Researcher: The target is the bacterial addiction module toxin RelE: MEPQITYNSIDAFDKDLKRLAKKFPSLLEDLGLVKRAAIELFHLKKIDNHAVFPIPDFCSDTYQVFKIKKFACRSLKGRGVKSGIRVIYFFHIQKLEVIFIEMYFKSEQENENRLKIKEYLKTIDSSI

The starting minibinder is: MTAEERFVEKAVKFKEMMDIRAAIVAALTDADKGEKEKKVNDEYDRIEDELHEAYEALKKAEQ

Structure prediction before any mutation:
């Protein structure tokens, strides 16, 4: 059986995506590409192209939390705009499960919301 | 070369191009911005298009 990653998201991420997709209409398709080109490349094919970075404070033997920095966003293409979309995801090591936590545009928010990550992990640690 | 192998190749190439573009843009002076920035952005866009084309081919092959 070929290993596969399952993808889910928290409600807060869905709201982030909906809001940002109004400014960047390609984001839903872009996220599909990023799942393959960053997440699966790293976690399944074991190729580190420096697209995903662990956030050390939130990693354990059971799960890891990552930031995707090199997000290809077609709506930002070709206008002197640097890629500024960031995605935060939780990864359960044994289940091969990805839960998307936050999406943000760097000009609006400099760094991830660490409180959101902590609050999500409390729900996971209680349920483990 | 399979569709998956081509997609992986393009994903790695795109990441390299993102780093190259960032370095070139950071080094640009006001005198250089117009033409040199356009040139590197055009190459970035071409490589990004190749990645998206490879992704579409990958999705088709997996149907």
């Amino acid at each position: 059986m070929e290993p596969q990653i399952t993808y889910n998201s928290i409600d807060a991420f869905d709201k982030d995506l909906k809001r940002l997709a109004k400014k960047f209409p390609s984001l839903l398709e872009d996220l599909g590409l990023v799942k393959r080109a960053a997440i699966e490349l790293f976690h399944l094919k074991k190729i580190d192209n420096h697209a995903v970075f662990p956030i050390p404070d939130f990693c354990s033997d059971t799960y890891q939390v990552f930031k995707i920095k090199k997000f290809a966003c077609r709506s930002l293409k070709g206008r002197g705009v640097k890629s500024g979309i960031r995605v935060i995801y939780f990864f359960h090591i044994q289940k091969l499960e990805v839960i998307f936590i936050e999406m943000y545009f760097k000009s609006e928010q400099e760094n991830e919301n660490r409180l959101k990550i902590k609050e999500y992990l409390k729900t996971i640690d209680s349920s483990i | 070369m399979t569709a998956e192998e081509r997609f992986v190749e393009k994903a790695v190439k795109f990441k390299e191009m993102m780093d190259i573009r960032a370095a070139i843009v950071a080094a640009l002076t006001d005198a250089d911005k117009g033409e040199k920035e356009k040139k590197v952005n055009d190459e970035y866009d071409r490589i990004e298009d190749e990645l998206h084309e490879a992704y579409e081919a990958l999705k088709k092959a997996e149907q």

Modeller: Every structure and outcome here comes from computation, not from measurement.

Researcher: Binder K15 rests against target N49 and H50, and binder L51 against target L33. Does K15E with L51Y improve, impair or maintain predicted binding?

Modeller: It likely impairs it severely. No reliable bound arrangement emerges, so contacts cannot show which edit is responsible.

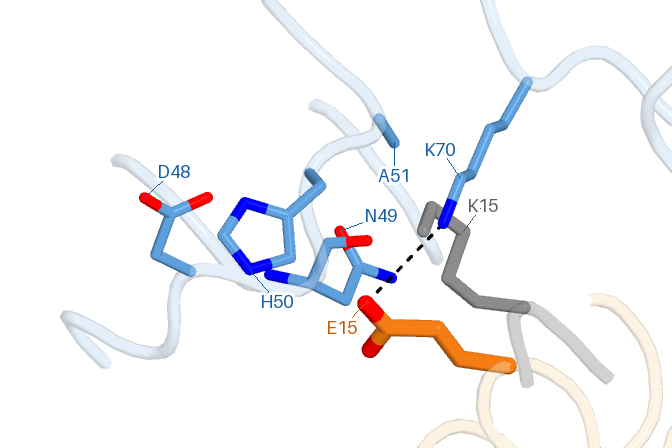
K15E near target N49, H50 and K70, with the old side chain gray, the new one orange and target residues blue. Here and below, any dashes link polar atoms that lie close in one sampled model; the description keeps to bonds found in a majority of the models.

Researcher: In the binder's second helix, E48 grazes target A72, C73, R74 and K77, while L58 meets target R36. Is binding preserved, improved or reduced following E48N and L58R?

Modeller: Predicted binding is reduced, and the binder's placement is uncertain. The new arginine may repel target R36, though the edits are not separated.

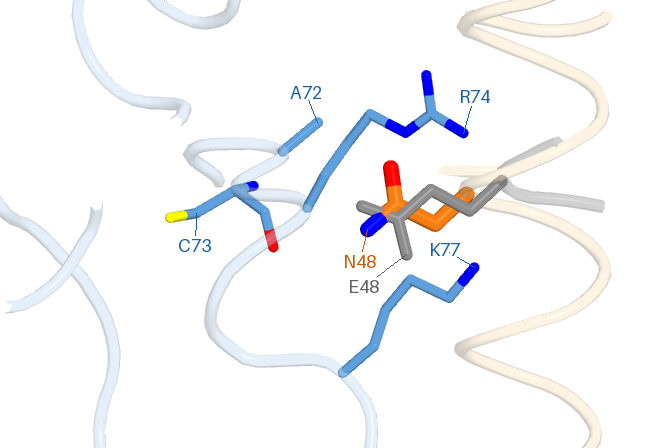
E48N beside target A72, C73, R74 and K77.

Researcher: Binder D49 forms salt bridges with target R74 and K77. Binder Y55 lies on target G32 and L33, hydrogen-bonding to the G32 backbone. Is D49Y with Y55V a gain, a loss or neutral?

Modeller: A large predicted loss, with no dependable complex. Tyrosine lacks aspartate's charge and valine lacks tyrosine's ring and hydroxyl, so either could contribute.

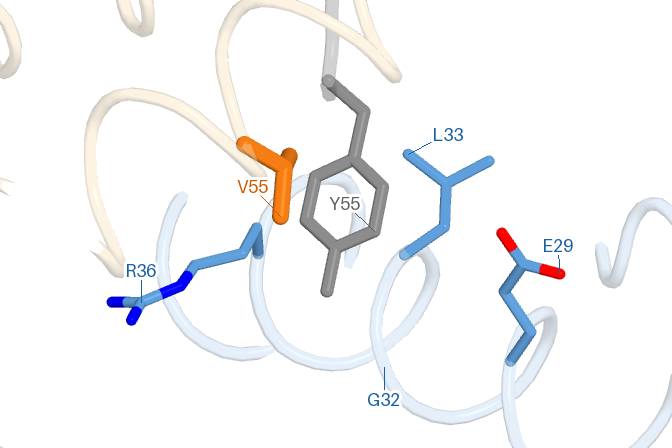
Y55V beside target G32 and L33.

Researcher: If the binder carried L51F alone, enlarging the side chain against target L33, would binding get stronger?

Modeller: No, it is expected to stay about the same. The ring reaches target A37 as well as L33, but binder Y55 loses its packing and hydrogen bond with target G32, perhaps cancelling the benefit.

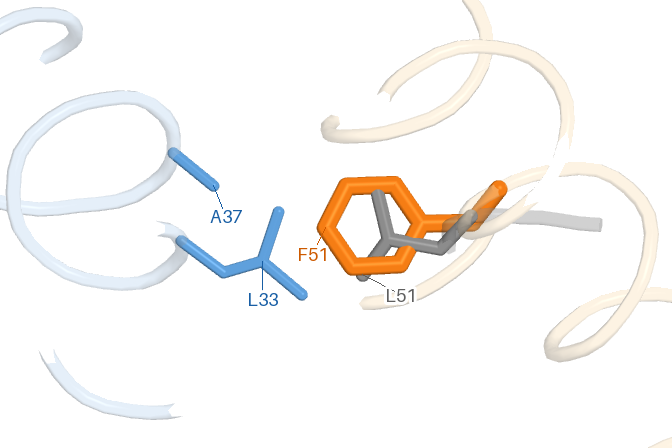
L51F beside target L33 and A37.

Researcher: Binder E4 makes a salt bridge with target K45, and Y55 covers target G32 and L33. Would E4Y with Y55L compromise the hold?

Modeller: Yes, badly, in the prediction, and no clear pose remains. Removing both a charge pair and a hydrogen-bonding ring is a plausible cause.

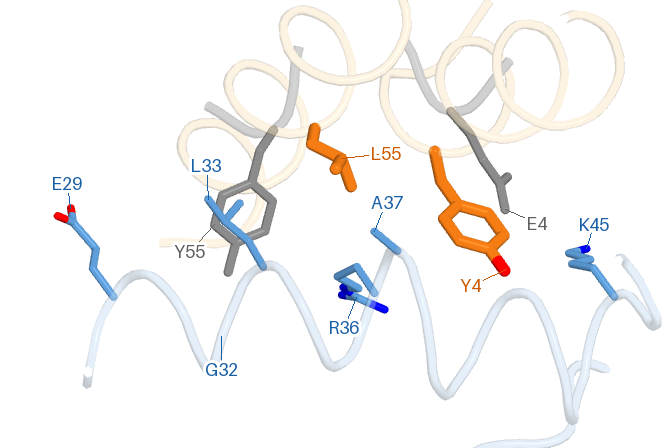
Y55L and E4Y with target G32, L33 and K45.

Researcher: In the binder's first helix, V8 touches target L41 and K45. If built, would V8M beat the baseline?

Modeller: Probably not; they are predicted to be even. Methionine keeps the same partners, while binder E4 stops packing against target K45. Extra length seems to add little.

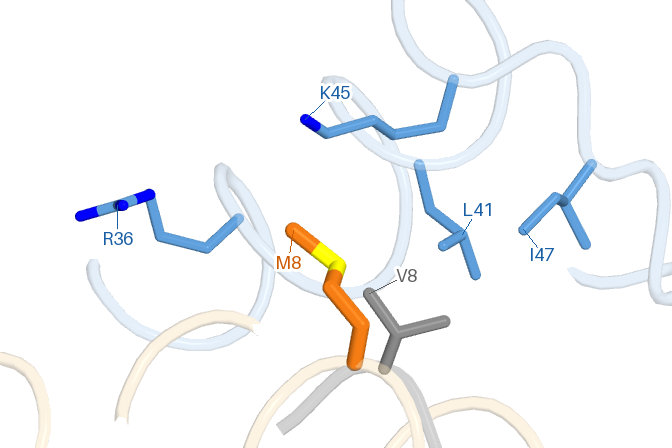
V8M beside target L41 and K45.

Researcher: Binder F7 sits against target R36 and A37, and D19 pairs with target K70. What is your estimate for F7K with D19Y?

Modeller: Modelled binding is greatly impaired, with no trustworthy placement. Lysine may repel target R36, and tyrosine cannot keep the salt bridge to target K70.

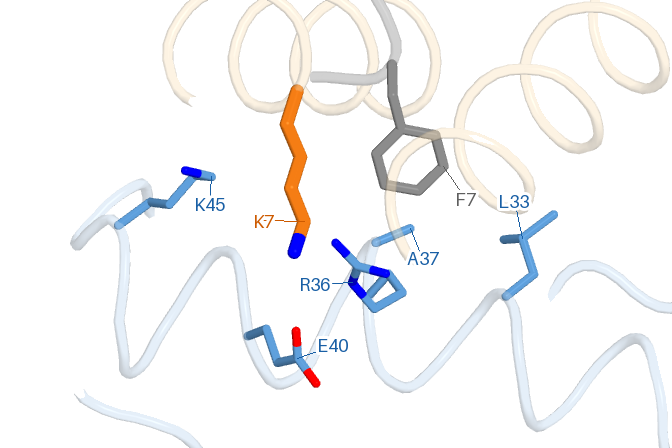
F7K, overlaid on the earlier design's pose, near target R36 and A37.

Researcher: Binder E4 pairs with target K45, and F14 leans on target A72. Do E4Q and F14I together preserve, improve or reduce binding?

Modeller: They are predicted to reduce it. The pose is unresolved, so the cause could be the missing charge, the missing ring or both.

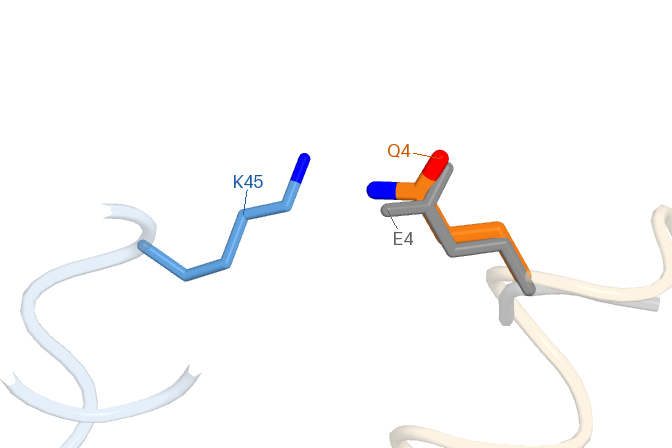
E4Q beside target K45.

Researcher: How would you label F7D alone, which replaces the ring against target R36 and A37: gain, loss or neutral?

Modeller: A large computed loss, without a convincing complex. Although aspartate could attract arginine, this spot seems to need nonpolar bulk. The starting design is still the baseline.

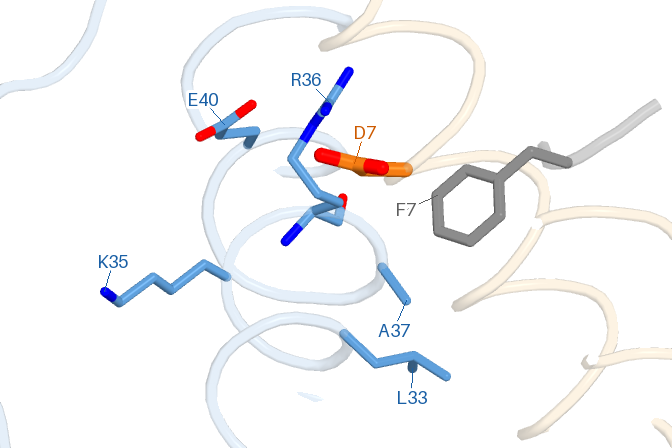
F7D, overlaid on the earlier design's pose, near target L33, R36 and A37.

Researcher: Binder K15 touches target N49 and H50, and H52 touches target L33 and R74. With K15F and H52Q, would binding get stronger?

Modeller: Yes, much stronger in the prediction, and both edits enter the baseline. F15 nestles among target A37, A38, N49, A51 and K70, with a backbone hydrogen bond to K70. Q52 retains only target R74. The ring plausibly fills a largely nonpolar hollow that suits lysine poorly, but this pair alone cannot assign credit.

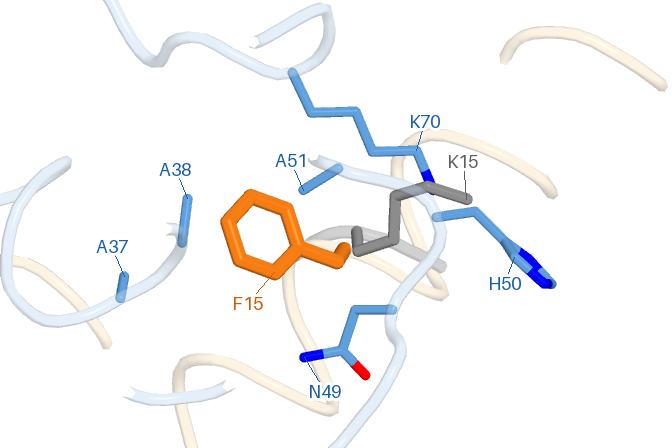
K15F among target A37, A38, N49, A51 and K70.

Researcher: Binder E48 only skims target A72, R74 and K77. Would E48M compromise the hold?

Modeller: Unlikely; the hold is predicted to tighten, and E48M joins the baseline. Methionine lies against target C73, R74 and K77, probably using the hydrocarbon stems of the basic residues. Elsewhere, binder F7 reaches target L33 and binder R21 hydrogen-bonds to the target V81 backbone, though binder K33 approaches the similarly charged target K82.

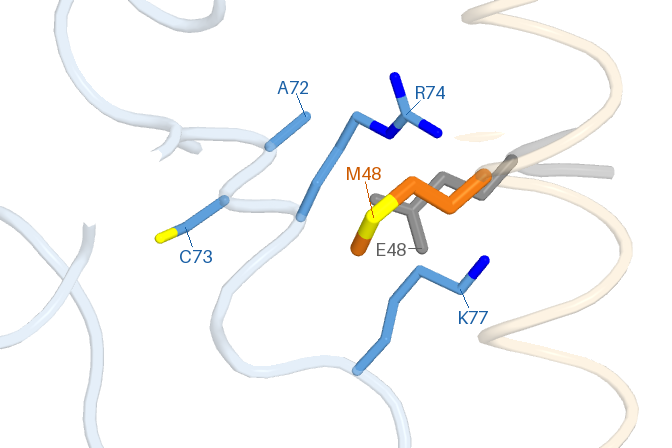
E48M beside target C73, R74 and K77.

Researcher: Binder F7 now spans target L33, R36 and A37, while E37 brushes target G80. Does F7L with E37V improve, impair or maintain binding?

Modeller: It is expected to impair it. Leucine keeps only target R36, and valine finds no steady partner. The lost packing may outweigh relief of the charge clash between binder K33 and target K82.

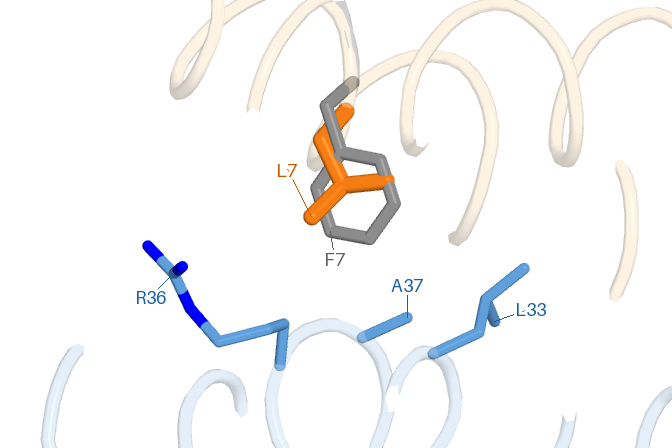
F7L beside target L33, R36 and A37.

Researcher: Binder Q52 rests on target R74. Is binding preserved, improved or reduced by the reversal Q52H?

Modeller: Preserved, by prediction, so Q52 stays. Histidine regains target L33 and hydrogen-bonds to target R74, and binder M48 reaches target A72, all without clear benefit. This suggests K15F drove the earlier paired gain.

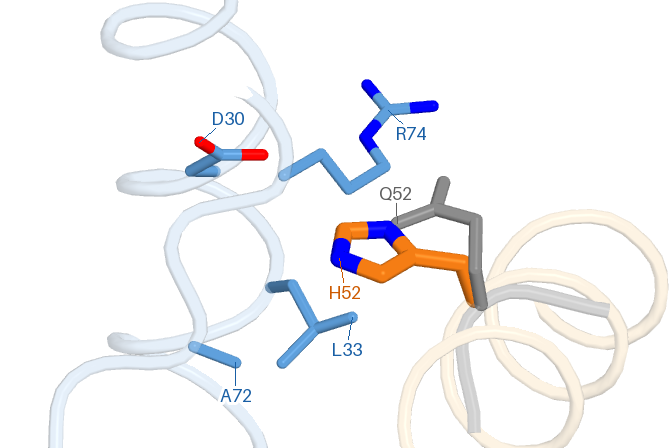
Q52H beside target L33 and R74.

Researcher: Binder D19 has a salt bridge to target K70. Is D19E a gain, a loss or neutral?

Modeller: Neutral, as modelled. Glutamate keeps the bridge and adds packing against that lysine, while binder F7 loses target L33. Either acid's length seems acceptable.

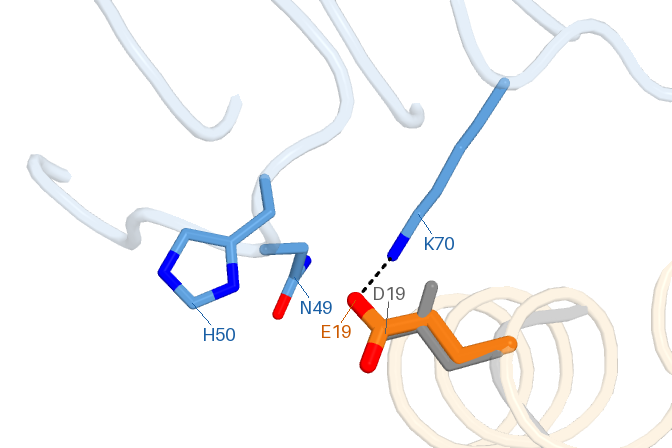
D19E beside target K70.

Researcher: Binder M18 lies along target K70, and L51 against target L33. Would M18K with L51F strengthen binding?

Modeller: No, it is predicted to weaken. K18 still touches target K70, F51 adds target A37 and A72, and binder Q52 reaches target L33. However, binder F7 loses target L33 and binder A11 loses target A37. L51F was neutral on the earlier baseline, so I suspect placing lysine beside lysine, though the ring could also crowd this interface.

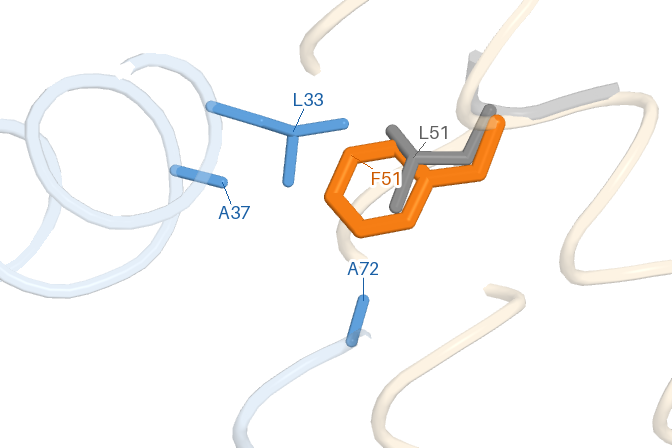
L51F beside target L33, A37 and A72.

Researcher: Binder F15 sits among target A37, A38, N49, A51 and K70, and E62 pairs with target R36. Would F15Y with E62K compromise the hold?

Modeller: Yes, the predicted hold is far weaker. Tyrosine hydrogen-bonds to the target K70 backbone but loses target A38, while K62 puts positive charge beside target R36. Binder F7 also loses target L33, and binder R21 its bond to target V81. Repulsion and a poorly accommodated hydroxyl could both contribute.

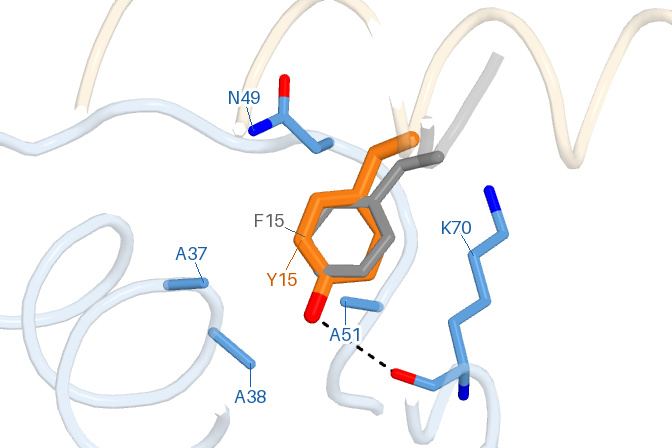
F15Y among target A37, A38, N49, A51 and K70.

Researcher: Binder Q52 contacts target R74. Assuming Q52D were built, would it beat the baseline?

Modeller: Probably not; they come out even in the prediction. Aspartate adds salt bridges to target R74 and K77, but the cost of shedding water may offset them.

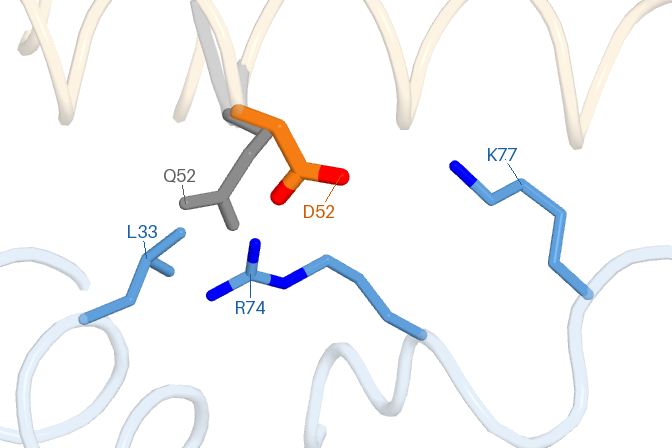
Q52D beside target R74 and K77.

Researcher: Binder F15 occupies the hollow lined by target A37, A38 and A51, and L51 meets target L33. What is your estimate for F15E with L51V?

Modeller: Computed binding is impaired. Glutamate keeps target N49 and K70, including the backbone hydrogen bond, but loses the alanines, and valine hardly reaches target L33. Binder M48 gains target A72 while F7 loses target L33. Reduced nonpolar packing at both edited sites is the likely reason.

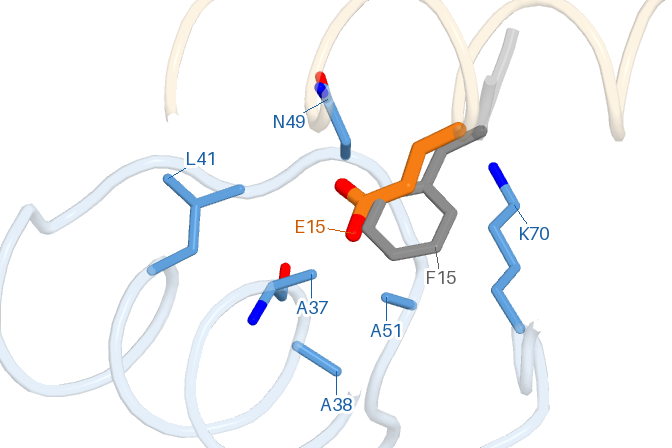
F15E among target A37, A38, N49, A51 and K70.

Researcher: Which design is best overall?

Modeller: The one carrying K15F, E48M and H52Q, predicted to bind far better than the start: MTAEERFVEKAVKFFEMMDIRAAIVAALTDADKGEKEKKVNDEYDRIMDELQEAYEALKKAEQ

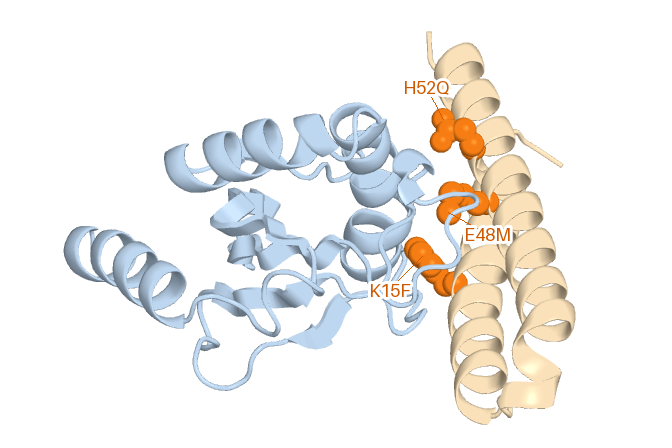
The final complex, with the target pale blue, the binder pale orange and side chains that differ from the start as orange spheres.

Researcher: What does this target want from a binder?

Modeller: The predictions favor nonpolar packing from both helices: phenylalanine at binder position 15 among target A37, A38 and A51, phenylalanine at 7 over target L33, R36 and A37, and methionine at 48 along target C73, R74 and K77. Even beside those basic residues, methionine fares better than glutamate.

They also favor keeping binder Y55 against target G32 and L33, F14 against target A72 and M18 against target K70, with acids at binder positions 4, 19, 49 and 62 facing target K45, K70, K77 and R36, respectively. That evidence is less certain because it rests on paired edits.

Binder position 52 accepts glutamine, histidine or aspartate, and extra bulk alone at 8 or 51 brings no predicted gain. The predictions disfavor losing the ring at 7 and, more tentatively, charge at 15 or new positive side chains beside target R36 and K70.